# Designing a nanobody against a Mesorhizobium albiziae RNA-binding protein

The target, an RNA-binding protein from Mesorhizobium albiziae (possibly one domain of it): MPFTKYSSIFTPDDLEILQKVFDKLCTERRLALKDGDQRERLALEVMDAFQNGFTDDVELWRLFSKRRTAIA

The starting nanobody, numbered sequentially along its chain: QVQLQESGGGLVQAGGSLRLSCAASGSDDIILLMGWYRQAPGKQRELVAHSLRDGRTNYADSVKGRFTISRDNAKNTVYLQMNSLKPEDTAVYYCNAILIDRYPRLYGYWGQGTQVTVSS

Co-folded model of the target and the binder:
């Protein structure tokens, strides 16, 4: 789905999903306070993917995770 | 406390143009997204346009080609140029901003809204 119509996005519930994914990614990539530019860029990418239809937290996380598990 | 101040709404004839502005103040946190929603009487609030801090934009289909969002990151201000206005564009237009703090937490704010009325 490269294009999705939205009546309303980035609701409080949406921000909770984004926050959960963003926190997990920052931990995995060891992004600390000193890494503000990297955190900002990551947040923009996660938000862009969300508005393009990746609204499930697991699938959104998998798009950006460097800890990809080996899948049988 | 973040404050969002909208301006530029009003009454205009169909086919006309308006330019909305929204300035954010009250925080040094980075504003990742600024945008506009609208709500007509009896309807749900709907997305009009978003602008990410890096310039990527997203528009509702109903406004593509007629409305243009832009932002000035230095002034924490977003603009909505509305051309070829139609009566169905009549609504209260709300500014929205999503910010990131140092922890980092994502959080959002809304403006009070500005009325746009398009007469036929």
């Amino acid at each position: 789905m490269p294009f999705t119509k939205y009546s309303s996005i980035f609701t409080p519930d949406d921000l909770e999903i984004l926050q959960k994914v963003f926190d997990k990614l920052c931990t995995e990539r060891r992004l600390a306070l000193k890494d503000g530019d990297q955190r900002e860029r990551l947040a923009l990418e996660v938000m862009d993917a969300f508005q393009n239809g990746f609204t499930d937290d697991v699938e959104l996380w998998r798009l950006f995770s460097k800890r990809r598990t080996a899948i049988a | 406390q973040v404050q969002l101040q909208e301006s530029g709404g009003g009454l205009v004839q169909a086919g006309g143009s308006l330019r909305l502005s929204c300035a954010a103040s009250g925080s040094d946190d980075i504003i990742l997204l600024m945008g506009w929603y609208r709500q007509a009487p009896g309807k749900q609030r709907e997305l009009v346009a978003h602008s990410l801090r890096d310039g990527r934009t997203n528009y509702a289909d109903s406004v593509k080609g007629r409305f243009t969002i832009s932002r000035d990151n230095a002034k924490n201000t977003v603009y909505l140029q509305m051309n070829s206005l139609k009566p169905e564009d009549t609504a209260v237009y709300y500014c929205n901003a999503i910010l990131i703090d140092r922890y980092p937490r994502l959080y959002g704010y809304w403006g009070q809204g500005t009325q746009v009325t398009v007469s036929s």

Every structure and effect described here is a computed prediction, and none comes from a binding measurement.

## The CDR2 edge and the CDR3 loop

Q: What happens when the nanobody takes Asp54→Glu, Arg56→Asn and Arg102→His?

A: A large loss is predicted, with no reliable binding pose. In CDR2, Arg56 forms salt bridges with target Glu45 and Asp48, which neutral Asn cannot keep, and Glu54 may worsen an existing repulsion with Glu45. In CDR3, Arg102 touches target Leu33. The mutations cannot be judged separately, and the starting design remains the parent sequence.

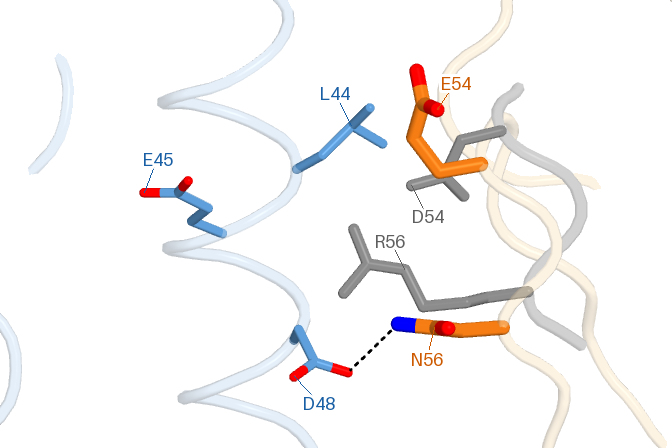
Arg56→Asn and Asp54→Glu near target Leu44, Glu45 and Asp48, with old side chains gray, new ones orange and target residues blue. Each close-up shows one of several predicted models, with close polar atoms joined by dashes; a bond that most other predictions lack is treated as absent in the text.

Q: How do Asp29→Asn in CDR1 and Pro104→Gly in CDR3 fare?

A: The pair is expected to enhance affinity and enters the parent sequence. Position 29 has no lasting target contact either way. Gly104 keeps a backbone hydrogen bond to target Gln19 but gives up proline's packing against Phe22 and Arg39. Nanobody Leu106 gains packing on Gln19 and Asp54 escapes the repulsion from target Glu45, though framework hydrogen bonds to target Ser7 and Ile9 disappear. A more flexible loop may settle better.

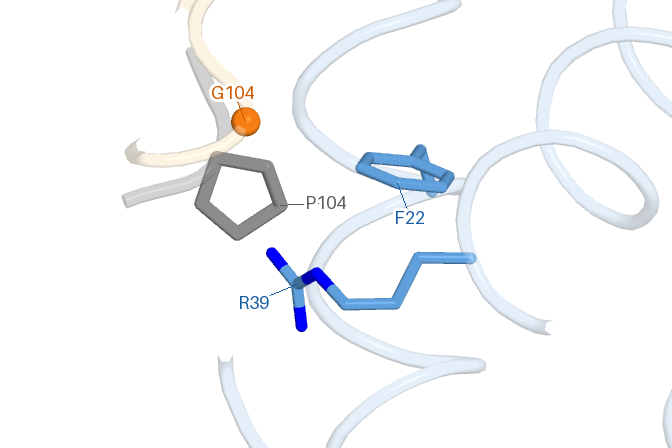
Pro104→Gly beside target Phe22 and Arg39.

## The central hydrophobic surface and its borders

Q: What follows from Leu32→Ala, Arg56→Gln and Ile98→Asp?

A: This mutant ranks far lower and finds no dependable pose. In the parent sequence, CDR1's Leu32 covers target Leu44 and Met47, while CDR3's Ile98 rests against Phe10, Leu15 and Met47. Shrinking one, putting a charge at the other and removing Arg56's salt bridges could each be costly.

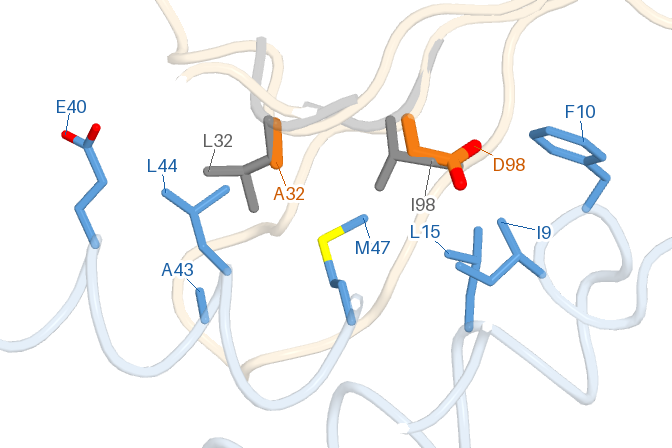
Ile98→Asp and Leu32→Ala, laid onto the parent's pose, near target Phe10, Leu15, Leu44 and Met47.

Q: What about Leu52→Met in CDR2 with Arg105→Gln in CDR3?

A: Predicted affinity is essentially unchanged, so the parent sequence stays. Met52, similarly hydrophobic, lies against target Leu44 and Asp48 as leucine does. Gln105 turns a glancing contact with target Gln19 into a hydrogen bond, without evident benefit.

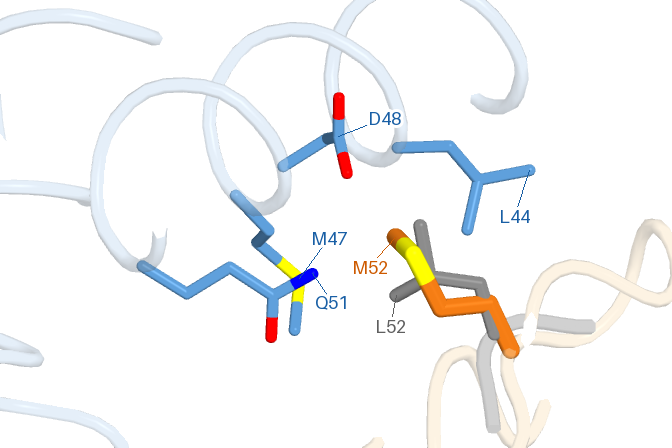
Leu52→Met beside target Leu44 and Asp48.

Q: Where do Leu33→Thr, Gly104→Leu and Leu106→Tyr lead?

A: They bring a large predicted loss. The pose shifts, and CDR1's smaller Thr33 keeps target Met47 but loses Phe10. Leu104 adds packing on target Phe22 and Arg39, while Tyr106 reaches beyond Leu18 and Gln19 to Phe22, Ala43 and Met47, hydrogen bonding to Ala43's backbone. Extra contacts need not mean a better fit, and here Asp54 also returns close to target Glu45.

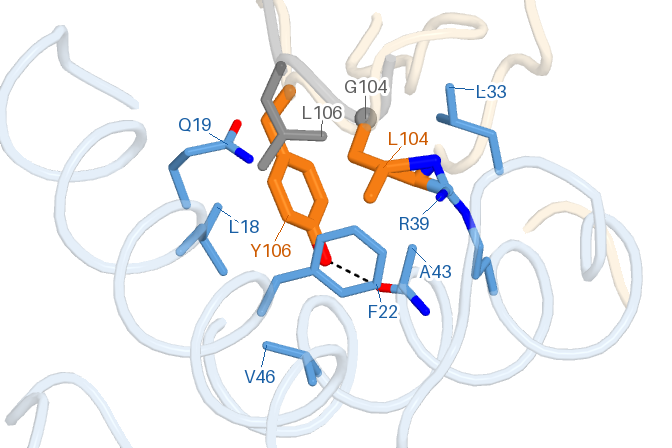
Leu106→Tyr and Gly104→Leu near target Leu18, Gln19, Phe22, Arg39 and Ala43.

Q: How does the nanobody respond to Leu32→Gly, Leu33→Ala and His50→Lys?

A: These are expected to reduce affinity sharply, and no credible pose emerges. The leucines cover target Phe10, Leu44 and Met47, a greasy surface that glycine and alanine are probably too small to bury. CDR2's His50, which hydrogen bonds to target Gln51 in the parent sequence, is lost at the same time.

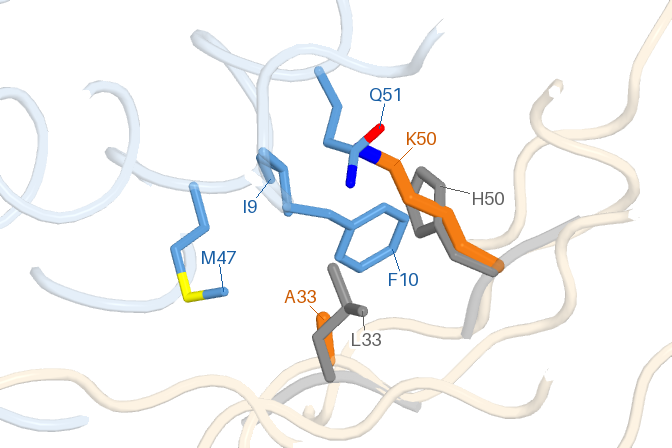
His50→Lys and Leu33→Ala, laid onto the parent's pose, near target Ile9, Phe10, Met47 and Gln51.

Q: What do Asn58→Lys in CDR2 and Leu106→Phe in CDR3 do?

A: The mutant ranks higher and becomes the parent sequence. Asn58 only grazes target Gln51 and Asn52, whereas the longer lysine lies against Gln51 and hydrogen bonds to its backbone. Phe106 keeps leucine's contacts with target Leu18 and Gln19 and extends to Phe22, Ala43 and Met47. Its ring plausibly fills this largely nonpolar hollow better, though either mutation could explain the gain.

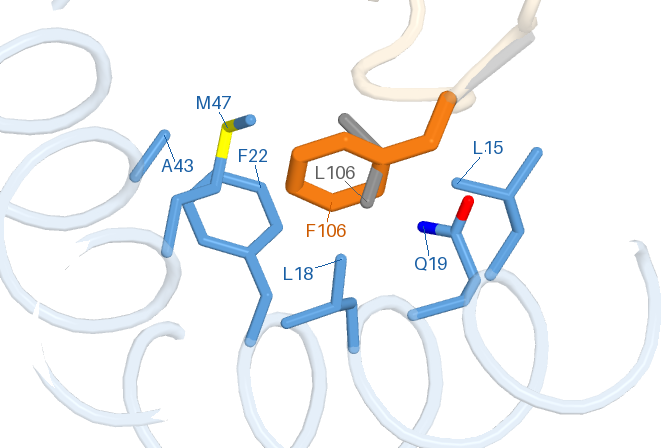
Leu106→Phe among target Leu18, Gln19, Phe22, Ala43 and Met47.

## Around the target's Phe10, Leu15 and Phe22

Q: What is the effect of Arg102→Ser and Gly108→Leu, both in CDR3?

A: The ranking barely moves, and neither is kept. Position 102 only brushes target Leu33 with either side chain. Leu108 adds hydrophobic packing on target Phe10 and Leu15, and nanobody Tyr103 settles against target Leu33, but nanobody Leu52 loses target Leu44. These changes may offset one another.

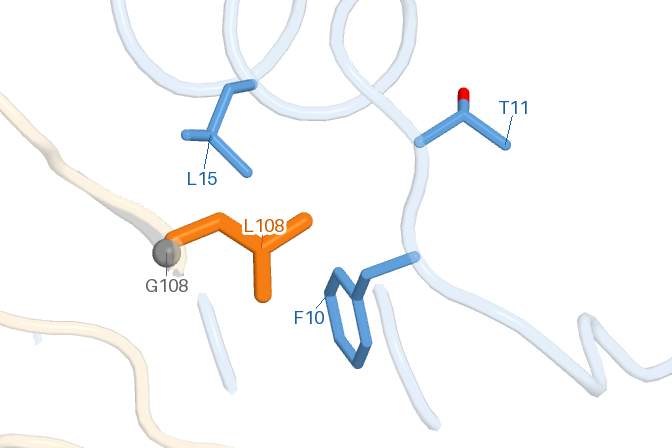
Gly108→Leu near target Phe10, Thr11 and Leu15.

Q: What if Leu33→Thr is paired with Tyr107→His?

A: No real change in affinity is predicted, and the parent sequence stands. Thr33 again holds target Met47 while losing Phe10, and CDR3's position 107 skims target Leu15 before and after. Threonine is tolerable here, which suggests that the earlier Thr33 mutant's loss involved Leu104 or Tyr106.

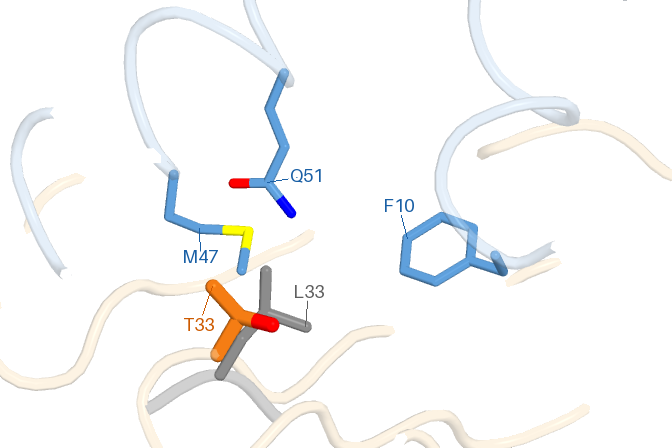
Leu33→Thr near target Phe10, Met47 and Gln51.

Q: How do Arg53→Trp, Gly104→Pro and Tyr107→His work out?

A: Together they give a predicted loss. CDR2's Arg53 forms a salt bridge with target Glu40, whereas tryptophan merely grazes Leu44. Pro104 restores packing on target Phe22 and Arg39 but stiffens the loop. Since His107 has just appeared in a neutral mutant, the missing charge and the proline are the likelier causes.

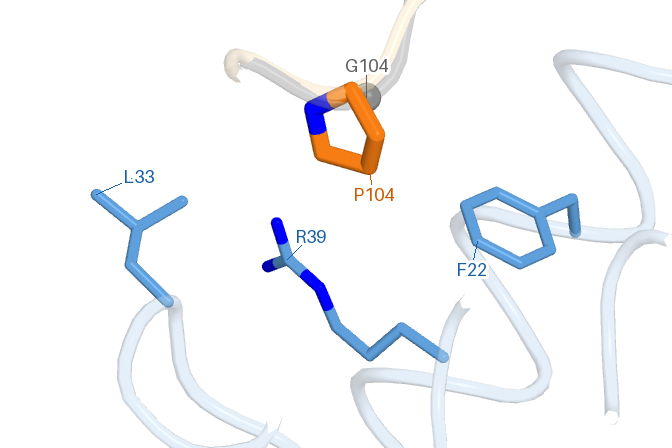
Gly104→Pro near target Phe22, Leu33 and Arg39.

Q: What comes of Leu32→Pro with Leu33→Ser?

A: The mutant ranks much lower. Pro32 keeps target Met47 but loses Ala43 and Leu44, and Ser33 hardly reaches Phe10 or Met47. Nanobody Lys58, Ile100 and Phe106 also give up contacts. These CDR1 leucines seem to help seat the other loops as well as burying hydrophobic surface.

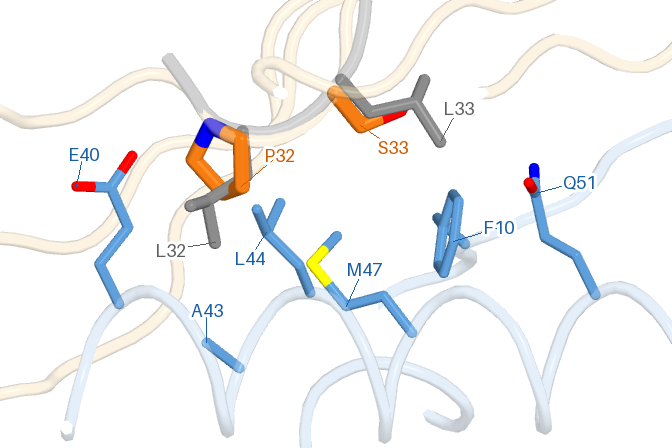
Leu32→Pro and Leu33→Ser near target Phe10, Ala43, Leu44 and Met47.

Q: What happens in CDR2 with His50→Ser and Arg56→His?

A: The mutant ranks level with the parent sequence and is not adopted. Ser50 preserves the hydrogen bond to target Gln51, without histidine's packing. His56 still rests against target Asp48 but forms no salt bridge to it or to Glu45. Those bridges appear dispensable here, so their removal alone may not explain the earlier losses with Asn56 and Gln56.

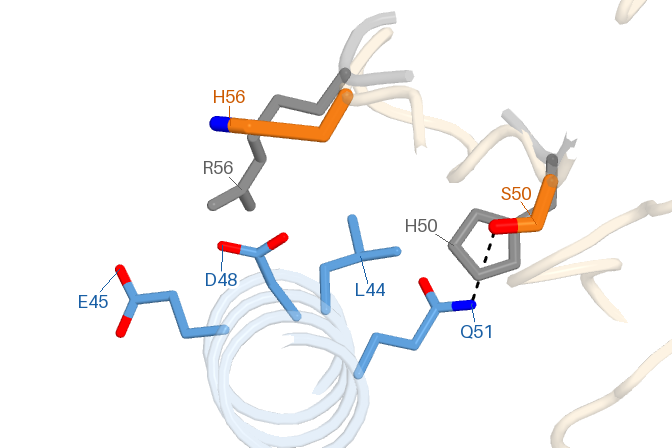
Arg56→His and His50→Ser near target Glu45, Asp48 and Gln51.

## Along CDR3

Q: What results from Ile98→Val and Phe106→Asn?

A: A steep loss is predicted, and the mutant has no convincing pose. Valine shortens the side chain that meets target Phe10, Leu15 and Met47. Asparagine puts a small polar group where the ring lies among target Leu18, Phe22, Ala43 and Met47. The latter is the more drastic chemical change, but neither is isolated.

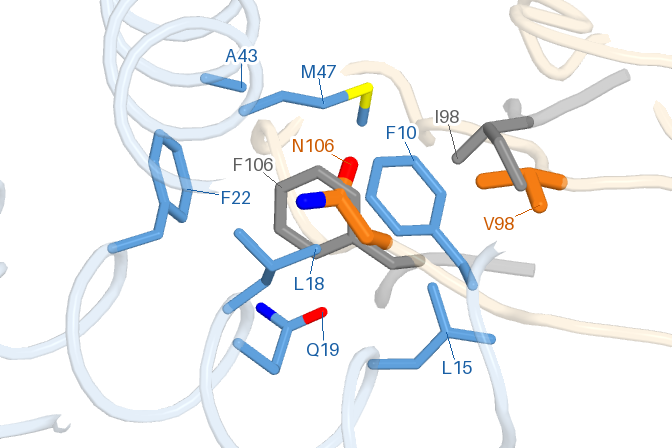
Phe106→Asn and Ile98→Val near target Phe10, Leu15, Leu18, Phe22 and Met47.

Q: And Gly104→Pro together with Phe106→Ile?

A: This pair is expected to reduce affinity greatly. Both positions keep their backbone hydrogen bonds to target Gln19, and Pro104 again meets Phe22 and Arg39. Ile106 touches target Leu18, Gln19 and Phe22 but falls short of Ala43 and Met47. The loss exceeds that of the previous Pro104 mutant, suggesting that hydrophobicity alone cannot replace the ring.

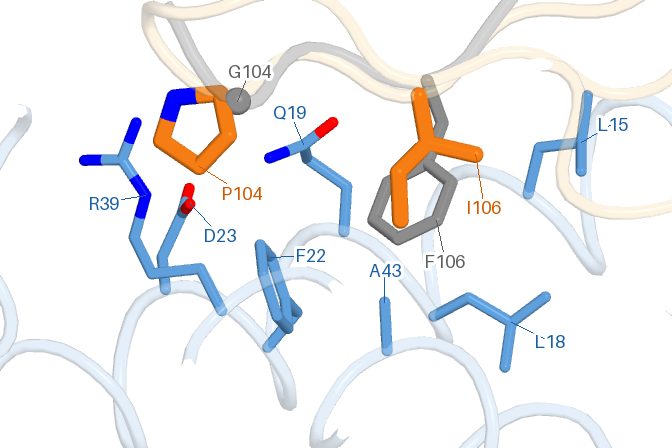
Phe106→Ile and Gly104→Pro near target Leu18, Gln19, Phe22, Arg39 and Ala43.

Q: What do Arg102→Asn and Tyr103→Lys change?

A: Predicted affinity stays about the same, as does the parent sequence. Before and after, both positions barely reach target Leu33, and position 103 also skims Arg39. Such peripheral side chains probably have little to gain or lose.

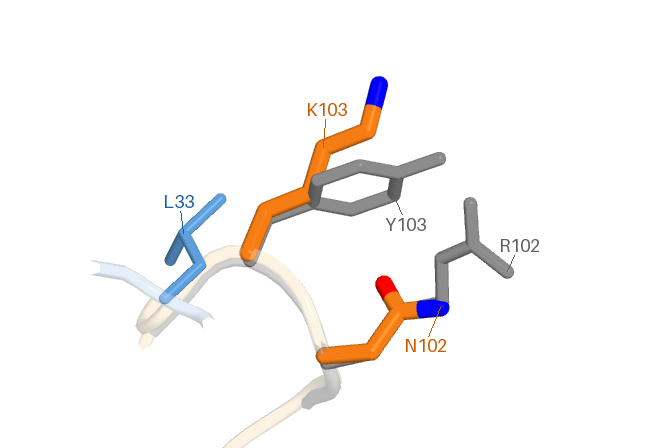
Tyr103→Lys and Arg102→Asn beside target Leu33.

Q: How does Ile100→Leu fare alongside Arg102→Phe?

A: The outcome is neutral, and neither mutation is carried forward. Leu100 sits against target Phe22 just as its isomer does. Phe102 makes firmer contact with target Leu33, but this hydrophobic packing at the rim brings no evident reward.

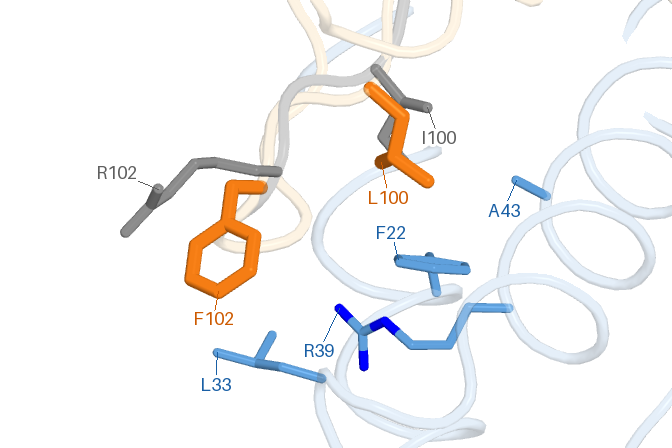
Ile100→Leu and Arg102→Phe near target Phe22, Leu33 and Arg39.

## The target's helix from Glu40 to Gln51

Q: What if Ile100→Leu comes with Lys58→Asn?

A: The mutant ranks about equal, leaving the parent sequence in place. Leu100 again keeps target Phe22, while Asn58 loses lysine's packing and hydrogen bond at target Gln51. That this costs so little suggests Phe106 supplied most of the gain when it arrived with Lys58.

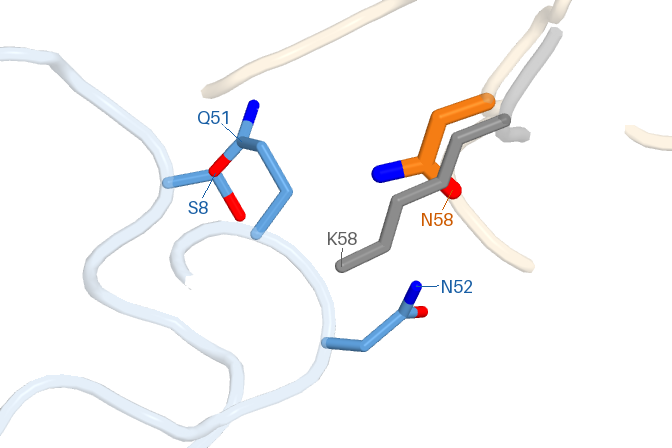
Lys58→Asn near target Ser8, Gln51 and Asn52.

Q: Where do Leu32→Ser, Lys58→Thr and Tyr107→Phe leave the design?

A: It ranks far lower. Small, polar Ser32 retains target Met47 but loses Ala43 and Leu44. Thr58 hydrogen bonds to target Gln51, and Phe107, like tyrosine, only brushes Leu15. Positions 58 and 107 have tolerated other changes, so the loss of Leu32 is the likeliest cause.

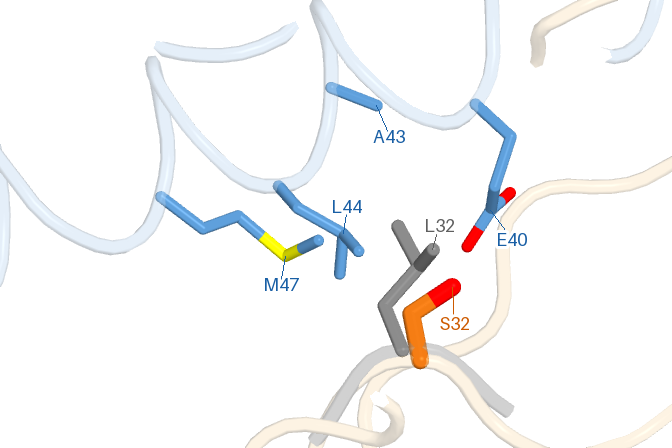
Leu32→Ser near target Glu40, Ala43, Leu44 and Met47.

Q: What do Ile30→Pro, Leu99→Glu and Ile100→Met bring?

A: They bring a predicted gain and enter the parent sequence. CDR1's Pro30 largely gives up isoleucine's contact with target Glu40, but the longer, flexible Met100 reaches Glu40 while keeping Phe22. Nanobody Leu32 also meets Glu40, and framework Leu47 regains its backbone hydrogen bond with target Ser7, though Phe106 loses target Met47. Position 99 has no persistent contact either way. Repacking around Glu40 may help, but no single mutation can take the credit.

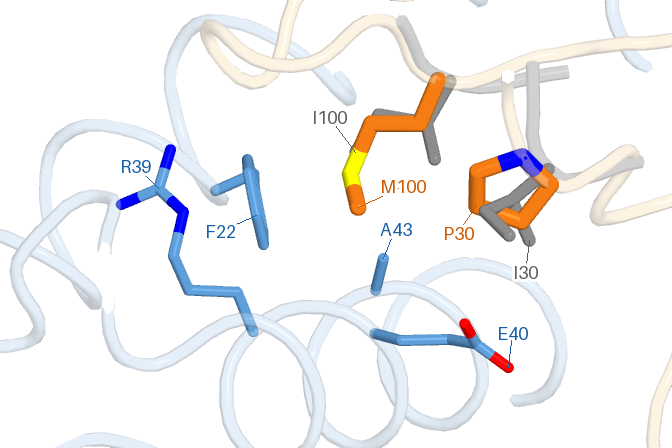
Ile100→Met and Ile30→Pro near target Phe22, Arg39, Glu40 and Ala43.

## The whole interface

The best design carries Asp29→Asn, Ile30→Pro, Asn58→Lys, Leu99→Glu, Ile100→Met, Pro104→Gly and Leu106→Phe. It ranks far higher than the starting nanobody, with a confidently predicted interface.

Its sequence: QVQLQESGGGLVQAGGSLRLSCAASGSDNPILLMGWYRQAPGKQRELVAHSLRDGRTKYADSVKGRFTISRDNAKNTVYLQMNSLKPEDTAVYYCNAIEMDRYGRFYGYWGQGTQVTVSS

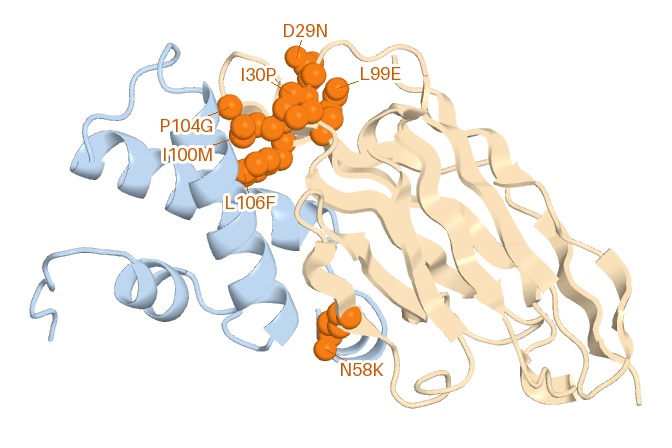
The final complex, with the target pale blue, the nanobody pale orange and side chains that differ from the start as orange spheres.

The predictions favor a well-filled hydrophobic center. Nanobody Leu32 covers target Leu44 and Met47, and every mutant replacing it ranks far lower, though always with other mutations. Nanobody Leu33 and Ile98 meet target Phe10 and Met47, with threonine tolerated at 33. In CDR3, phenylalanine is favored at 106 against target Leu18, Phe22 and Ala43, glycine at 104 beside Gln19, and a hydrophobic side chain such as methionine at 100 against Phe22.

Around this center, nanobody Arg53 pairs with target Glu40 and appears worth keeping, while framework residues hydrogen bond to the target's backbone from Ser7 to Ile9. Nanobody positions 50, 56 and 58 each accept an alternative, and peripheral positions 102, 103 and 107 seem permissive. The predictions argue against small or polar side chains at 32, 98 and 106, against replacing Gly104 with proline or leucine, and against assuming that added contacts at the rim will improve a design.